# A minibinder for an Entamoeba leucine-rich repeat protein

The surface covered by the binder lay mainly on the helices near the N-terminus of the target, a BspA-family leucine-rich repeat protein from Entamoeba. It mixed hydrophobic and charged side chains and extended onto neighbouring loops.

Target sequence: MQLGYNEIMIVSKYFEDINDFINLEMGVKRFQGNMERFHFNPIPLNQYSRKLFPNIETFHIYNEEDKIFKEGRIFKYVIWYDVSYSKYLEEKEEMNEYKNIEYTKYDRKKYGNTIPIEVNSLGINCFYECTSLQTINIPTSVIEIGDWCFYKCSSLISINIPSSITSFGHQGKEKNDMKNMKRNNKEVRK

Starting binder, 85 residues: MSSSSNKPNGPFARDKNSKVAKLLRKMLAIFSDFFNGSKSKEELRKDMEDLMEQVAKFLKVVKDQDDKDAAKVMLDALEEVLDDL

Backbone model:
């Protein structure tokens, strides 16, 4: 007896749509009936493909335009696309898990310079021309800093970039934005 | 100009344009041809054997464990289908 489900979990990481699942199951008998064993949707769904994954309990929303299904036994929603902090606050529910919460320029103007721990990215221009900003704490939840995020932060003395950061935008790099403050920034290292 | 595409995209964050993903799509196309009746059994056998050789060569050089695991599933699947052909 072969375990088709474990094999489907391995290869479906590379699948684009429901046709990949259908073609696999039509080709190999031991893979048949394994879509029913998924407790989450591995791809975006439409009215047809929703029926092929009847036992999902967690619904993954990959893109803003994805069709959302609320029937059945679904009790958790995982949102993978970017959501602004303000929109997150308006729409958050216990059932929703947001993977990518962005602190926008609008959010900074509304909620201030203290970045909430829920935030995963700083948006384009988020602290643009914040000339009075002297220090900033970037939570370790942040993995991306957008273009011009700290551009013209002329009073910024130091910034600790968390090791979690994987992407810097143009002119959002710490040293580029603080060139004229090099002499005063030696303490940042210590 | 934005570079915001580096964020996690869930369990399907594997590269859809990787060599293993392309090999998988070749395998699935062969299965589709089989069920559509678009090729003879001899053509299908040749296609599967050629693909198995390509996957075996890939396995000799691949370093990523997830890619290795997917390639092994492909070989097992192709062999199973060939035995039934």
């Amino acid at each position: 007896m072969q375990l088709g489900y474990n094999e489907i979990m391995i290869v479906s990481k590379y699948f684009e749509d429901i046709n990949d699942f259908i073609n696999l199951e039509m080709g190999v008998k031991r893979f048949q009936g394994n879509m029913e064993r998924f407790h989450f949707n591995p791809i975006p769904l439409n009215q047809y493909s929703r029926k092929l994954f009847p036992n999902i309990e967690t619904f993954h929303i990959y893109n803003e335009e994805d069709k959302i299904f609320k029937e059945g036994r679904i009790f958790k929603y995982v949102i993978w696309y970017d959501v602004s902090y303000s929109k997150y606050l308006e729409e958050k529910e216990e059932m929703n898990e947001y993977k990518n919460i962005e602190y926008t320029k609008y959010d900074r103007k509304k909620y201030g310079n203290t970045i909430p721990i829920e935030v995963n990215s700083l948006g384009i221009n988020c602290f643009y021309e914040c000339t009075s900003l002297q220090t900033i704490n970037i939570p370790t939840s942040v993995i991306e800093i957008g273009d011009w995020c700290f551009y013209k932060c002329s009073s910024l003395i130091s910034i600790n970039i968390p090791s979690s950061i994987t992407s810097f935008g143009h002119q959002g790099k710490e040293k580029n934005d603080m060139k004229n403050m090099k002499r005063n920034n030696k303490e940042v290292r210590k | 100009m934005s570079s915001s595409s580096n964020k996690p995209n869930g369990p399907f964050a594997r590269d859809k344009n990787s060599k293993v993903a392309k090999l998988l799509r070749k395998m699935l196309a062969i299965f589709s041809d089989f069920f559509n009746g678009s090729k003879s059994k001899e053509e299908l056998r040749k296609d599967m054997e050629d693909l198995m050789e390509q996957v075996a060569k890939f396995l000799k050089v691949v370093k990523d464990q997830d890619d290795k695991d997917a390639a092994k599933v492909m070989l097992d699947a192709l062999e199973e289908v060939l035995d039934d052909l």

All structures and outcomes were computed, and none was tested by experiment. Each round applied three binder edits to the best design so far, called the reference.

## Round 1: glutamate in place of Asn6, arginine in place of Asn9, alanine in place of Asp66

Relative to the reference, predicted binding persisted essentially unchanged. In the binder's N-terminal loop, Arg9 gained a salt bridge to target Asp82, while Glu6 lost the hydrogen bond to target Ser167. On helix 4, Ala66 gave up the bridge to target Lys13 but kept its backbone hydrogen bond to target Tyr14. Gains and losses may have cancelled, and the reference stayed.

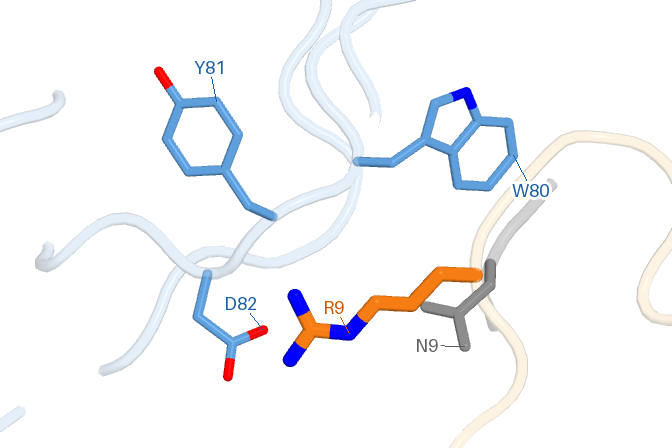
Arginine in place of Asn9 near target Trp80, Tyr81 and Asp82, with the old side chain gray, the new one orange and the target blue. Only one of the repeated predictions is pictured each time, with dashes for its possible hydrogen bonds; the description keeps to bonds found in a majority of the models.

## Round 2: lysine in place of Arg14, glutamate in place of Ser18 and Ala77

Predicted engagement with the target faded sharply, and the edits were dropped. Arg14, on helix 1, had lain against target Lys13 and Tyr14 and hydrogen-bonded to the latter; lysine held no steady contact, nor did Glu18. Glu77 bridged to target Arg30 but brought charge against hydrophobic target Val28 and Phe31, possibly at a cost in desolvation.

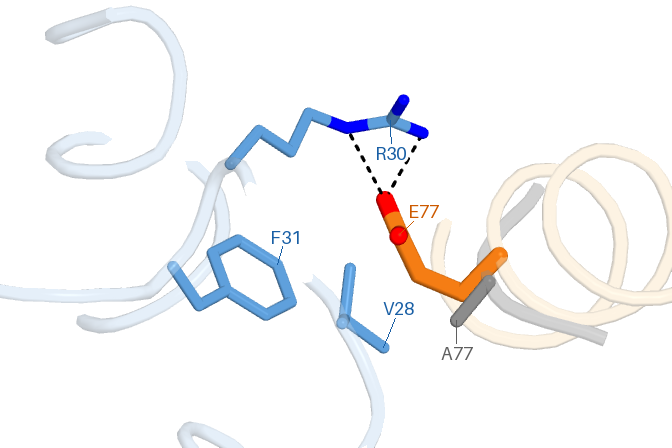
Glutamate in place of Ala77, with target Val28, Arg30 and Phe31.

## Round 3: leucine in place of Lys7, asparagine in place of Ser32 and Asp69

All told, this variant was predicted to bind much like the reference, which stayed. Leu7 lost the lysine's contacts with target Asp82 and Asn100, suggesting that they were dispensable. Asn32 only grazed target Asn23, as serine had, and Asn69 still rested on target Ile10.

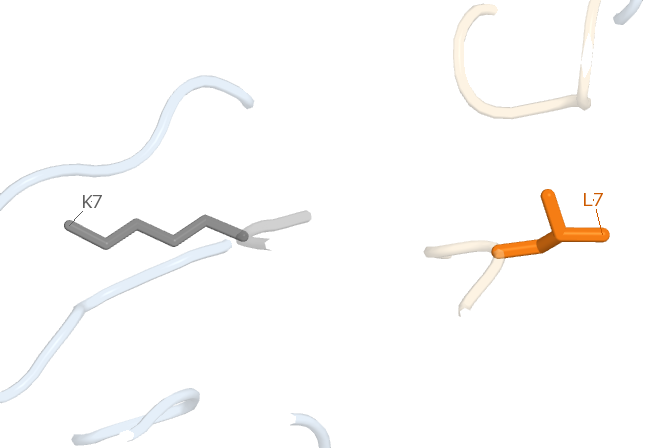
Leucine in place of Lys7, with the old binder laid onto the new pose and no target residue close enough to draw.

## Round 4: methionine in place of Phe12, tyrosine in place of Arg25, glutamine in place of Val81

This was probably a neutral change in modelled binding, and it was not kept. Flexible Met12 retained the phenylalanine's contacts and also reached target Met9 and Phe40. Tyr25 traded a salt bridge with target Glu16 for a hydrogen bond to the backbone of target Tyr14, while Gln81 stayed peripheral.

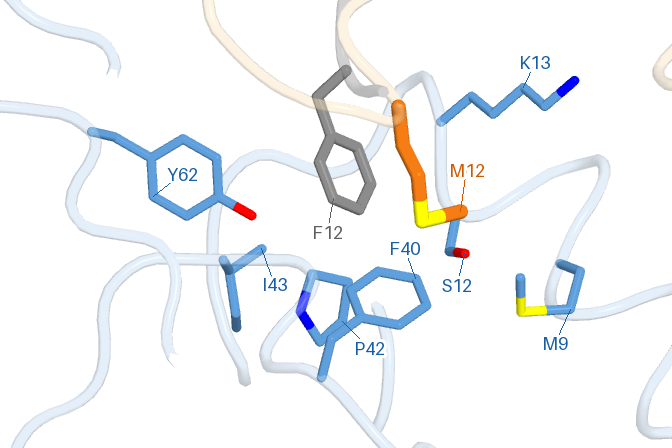
Methionine in place of Phe12, with target residues including Met9, Lys13, Phe40 and Pro42.

## Round 5: lysine in place of Phe12 and Arg25, alanine in place of Phe35

Judged against the reference, the predicted hold on the target was firmer. On helix 2, Lys25 bridged to both target Glu16 and Asp20, where arginine had reached only Glu16, and Ala35 still touched target Met26. Lys12 lost the phenylalanine's packing against target Ser12, Lys13 and Pro42. Better charge pairing may have helped, but the pose also shifted, so no single edit could be credited. This variant became the reference.

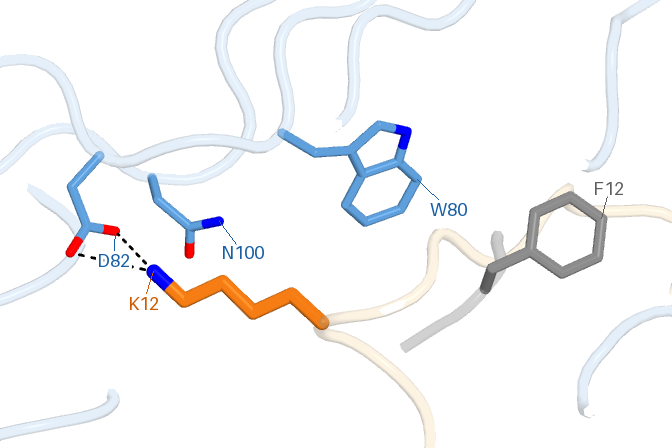
Lysine in place of Phe12, with the old binder laid onto the new pose, near target Trp80, Asp82 and Asn100.

## Round 6: tyrosine in place of Phe31 and Glu80, lysine in place of Asp67

Predicted binding deteriorated relative to the new reference, which stayed. Tyr31 kept the ring's seat on target Leu24, Gly27 and Val28. However, Lys67 lost both of the aspartate's hydrogen bonds to target Tyr14, and Tyr80 exchanged the salt bridge with target Arg30 for contact with target Val28. These polar losses were plausible causes.

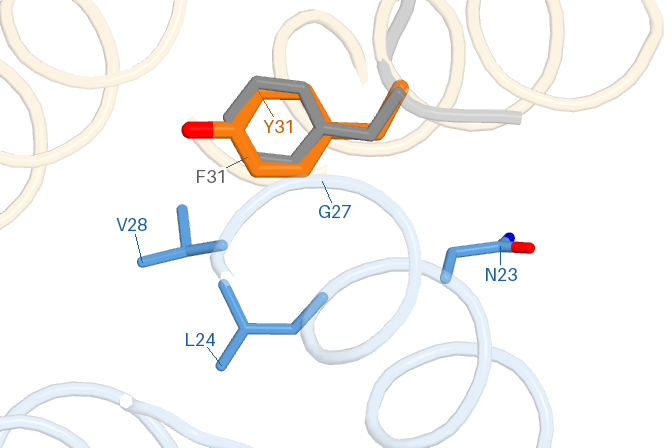
Tyrosine in place of Phe31, with target Asn23, Leu24, Gly27 and Val28.

## Round 7: isoleucine in place of Gly10, leucine in place of Ala35, glutamate in place of Ala77

Modelled engagement fell steeply, and the edits were discarded. No reliable pose emerged, so contacts could not explain the result. Each edit enlarged a small residue: Gly10 had lain near target Tyr62 and Trp80, Ala35 on target Met26, and Ala77 near target Val28 and Phe31.

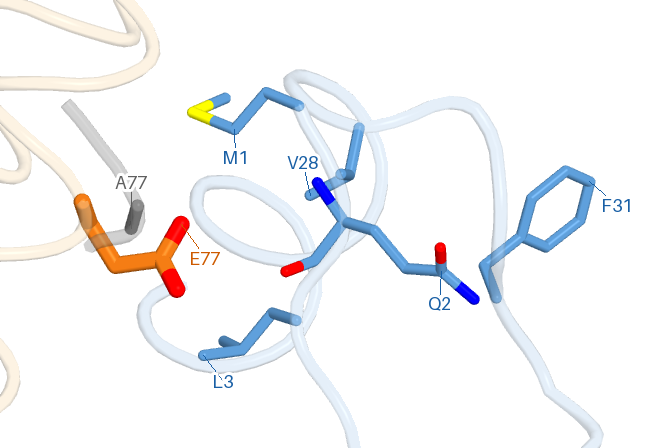
Glutamate in place of Ala77, with target Met1, Gln2, Leu3, Val28 and Phe31.

## Round 8: tyrosine in place of Arg14, arginine in place of Phe31, methionine in place of Phe34

Overall, this variant was predicted to bind far more weakly and was set aside. In a shifted pose, Arg31 hydrogen-bonded to the target backbone but left target Gly27 and Val28, a nonpolar patch probably better suited to a flat ring. The binder's new Tyr14 lay on target Pro44 and Tyr62, away from the arginine's partners, and Met34 made no lasting contact.

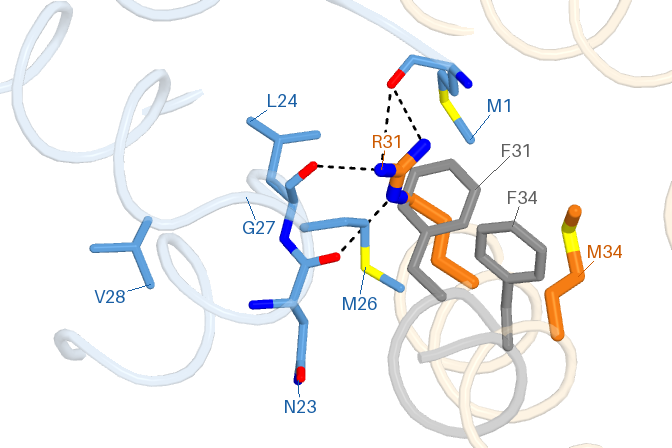
Arginine in place of Phe31 and methionine in place of Phe34, with target residues including Leu24, Met26, Gly27 and Val28.

## Round 9: alanine in place of Phe31, glutamate in place of Ala70, proline in place of Val81

The prediction marked this as probably a much worse binder, and it was not kept. With no trustworthy pose, the causes remained conjectural. Ala31 removed the ring covering target Gly27, Glu70 put bulk and charge where alanine had met target Tyr14, and Pro81 could have disrupted helix 4.

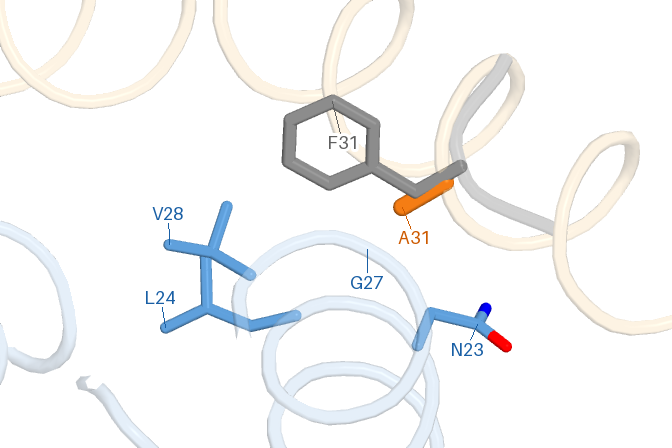
Alanine in place of Phe31, laid onto the earlier pose, with target Asn23, Leu24, Gly27 and Val28.

## Round 10: alanine in place of Val20, tryptophan in place of Leu28 and Phe34

Against the reference, the predicted hold was much looser, and the edits were dropped. Ala20 still touched target Tyr14, and Trp34 settled on target Gly27. Trp28 kept the leucine's contacts with target Phe15, Asn23 and Leu24, losing only target Asp20. The indole may have fitted poorly, but such modest contact changes hardly explained the decline.

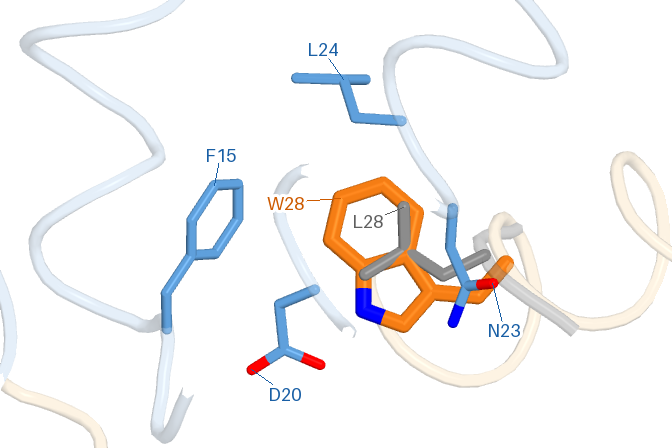
Tryptophan in place of Leu28, with target Phe15, Asp20, Asn23 and Leu24.

## Round 11: aspartate in place of Asn6, glutamate in place of Lys7, leucine in place of Asn9

Relative to the reference, predicted binding improved. These three loop positions had made little contact. Now Asp6 touched target Met9, Glu7 paired with target Lys99, and Leu9 laid its nonpolar side chain against target Lys13 and Tyr14. Nearby, binder Pro8 gained target Tyr62 and Trp80, and binder Lys12 bridged to target Glu144. The loop appeared better seated as a whole, and this variant became the reference.

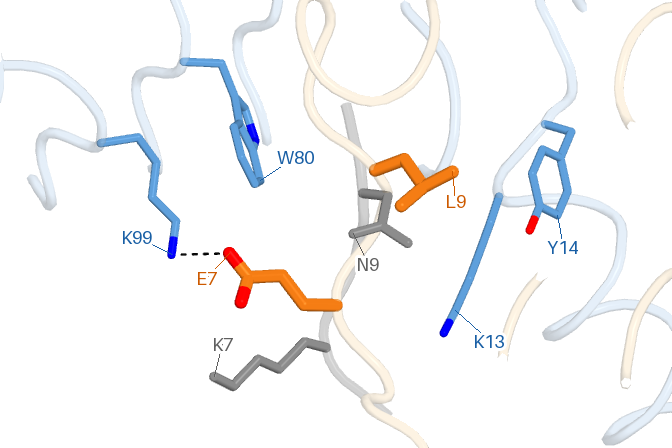
Glutamate in place of Lys7 and leucine in place of Asn9, with target Lys13, Tyr14, Trp80 and Lys99.

## Round 12: tyrosine in place of Asp6, methionine in place of Ala35, arginine in place of Glu80

Expected engagement faded markedly, so the reference stayed. Tyr6 kept target Met9 and added target Lys13, while Met35 remained on target Met26. Arg80 turned the salt bridge with target Arg30 into a meeting of positive charges, the most evident liability.

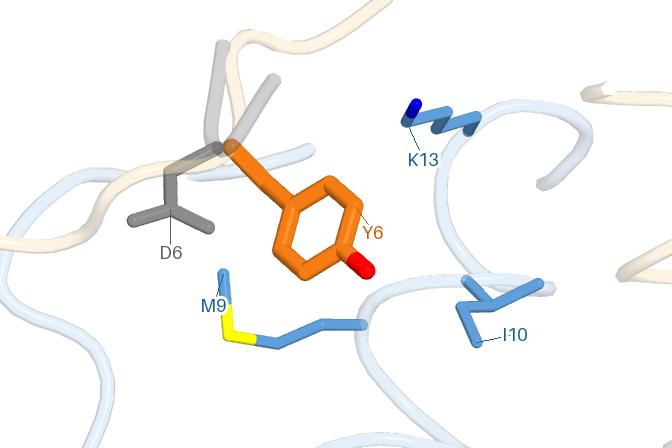
Tyrosine in place of Asp6, with target Met9, Ile10 and Lys13.

## Round 13: valine in place of Leu9, alanine in place of Val73, asparagine in place of Glu80

All told, predicted binding was far weaker, and the edits were discarded. The shorter Val9 left target Lys13 and Tyr14 for target Trp80, and binder Pro8 lost much of its aromatic packing. Ala73 no longer reached target Ile10 and Val11, and neutral Asn80 lost the bridge to target Arg30. Any of these losses could have contributed.

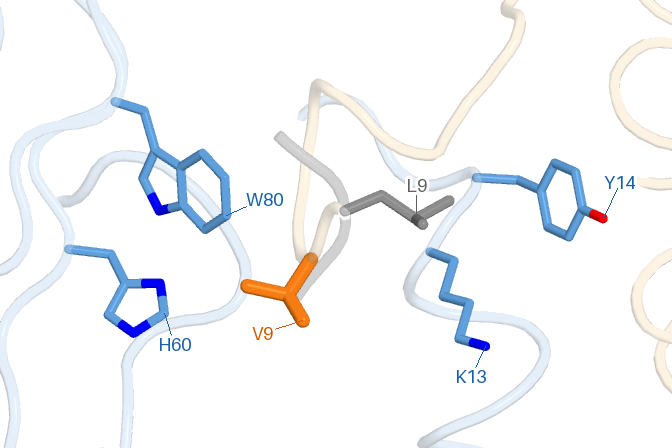
Valine in place of Leu9, with target Lys13, Tyr14, His60 and Trp80.

## Round 14: threonine in place of Pro8, tyrosine in place of Asp76, methionine in place of Ala77

This was probably a far poorer binder by prediction, and it was not kept. Tyr76 removed a repulsion with target Glu7 and hydrogen-bonded to target Arg30, while Met77 reached target Glu7, Leu24 and Phe31. Thr8, however, lost the proline's nest among target Phe40, His60, Tyr62 and Trp80, which may have outweighed those gains.

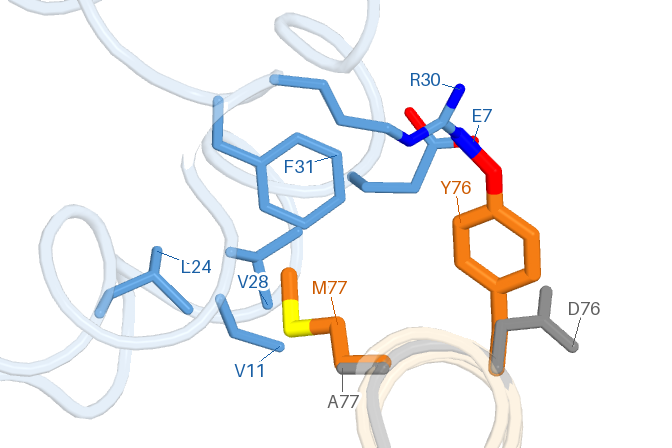
Tyrosine in place of Asp76 and methionine in place of Ala77, with target residues including Glu7, Leu24, Arg30 and Phe31.

## Round 15: asparagine in place of Asp6, arginine in place of Asp76, leucine in place of Ala77

The predicted hold was neither firmer nor looser, and the reference stayed. Arg76 converted the repulsion with target Glu7 into a salt bridge, and Leu77 rested on target Phe31, so some bulk was tolerated there. Asn6 left target Met9 and binder Arg14 lost a hydrogen bond to the target backbone, perhaps offsetting the gains.

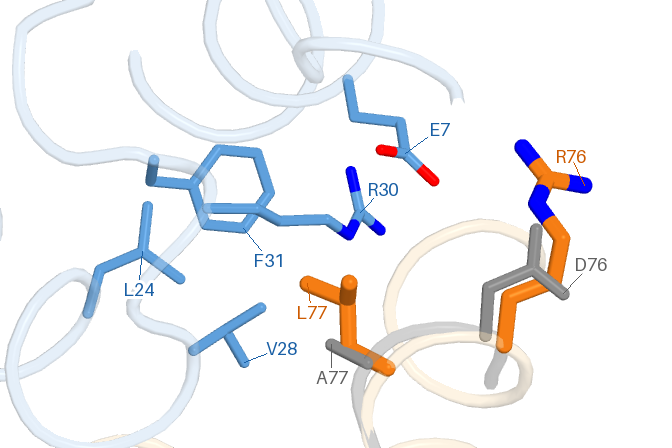
Arginine in place of Asp76 and leucine in place of Ala77, with target residues including Glu7, Arg30 and Phe31.

## The resulting design

The best design came from round 11 and had a confidently predicted interface. It carried Lys12, Lys25 and Ala35 from round 5, together with Asp6, Glu7 and Leu9.

Final binder: MSSSSDEPLGPKARDKNSKVAKLLKKMLAIFSDFANGSKSKEELRKDMEDLMEQVAKFLKVVKDQDDKDAAKVMLDALEEVLDDL

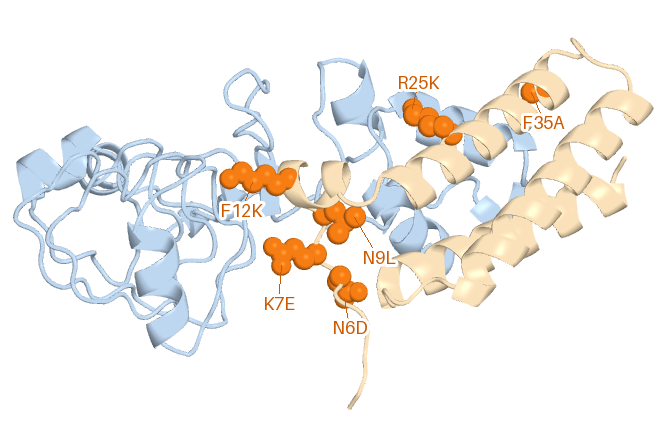
The final complex, with the target pale blue, the binder pale orange and side chains that differ from the start as orange spheres.

## What the target asked of a binder

Because edits came in threes, each preference was an inference. The predictions favored a nonpolar core of binder Leu24, Leu28, Phe31 and Val73 over target Ile10, Val11, Phe15, Leu24 and Val28. Around target Tyr14 they favored binder Leu9, a small Ala70 and hydrogen bonds from Asp66 and Asp67, with Arg14 close by. Binder Pro8 suited the aromatic cluster around target Tyr62 and Trp80.

At the rim, they favored complementary charges: binder Glu80 for target Arg30, Lys25 for target Glu16 and Asp20, Glu7 for target Lys99, and Lys12 for target Asp82 and Glu144.

They disfavored variants that replaced binder Pro8, Arg14, Phe31 or Glu80, shortened Leu9 and Val73, or introduced tryptophan at position 28 or glutamate at 70 or 77. An added contact or salt bridge often brought no predicted gain when established contacts were lost alongside it.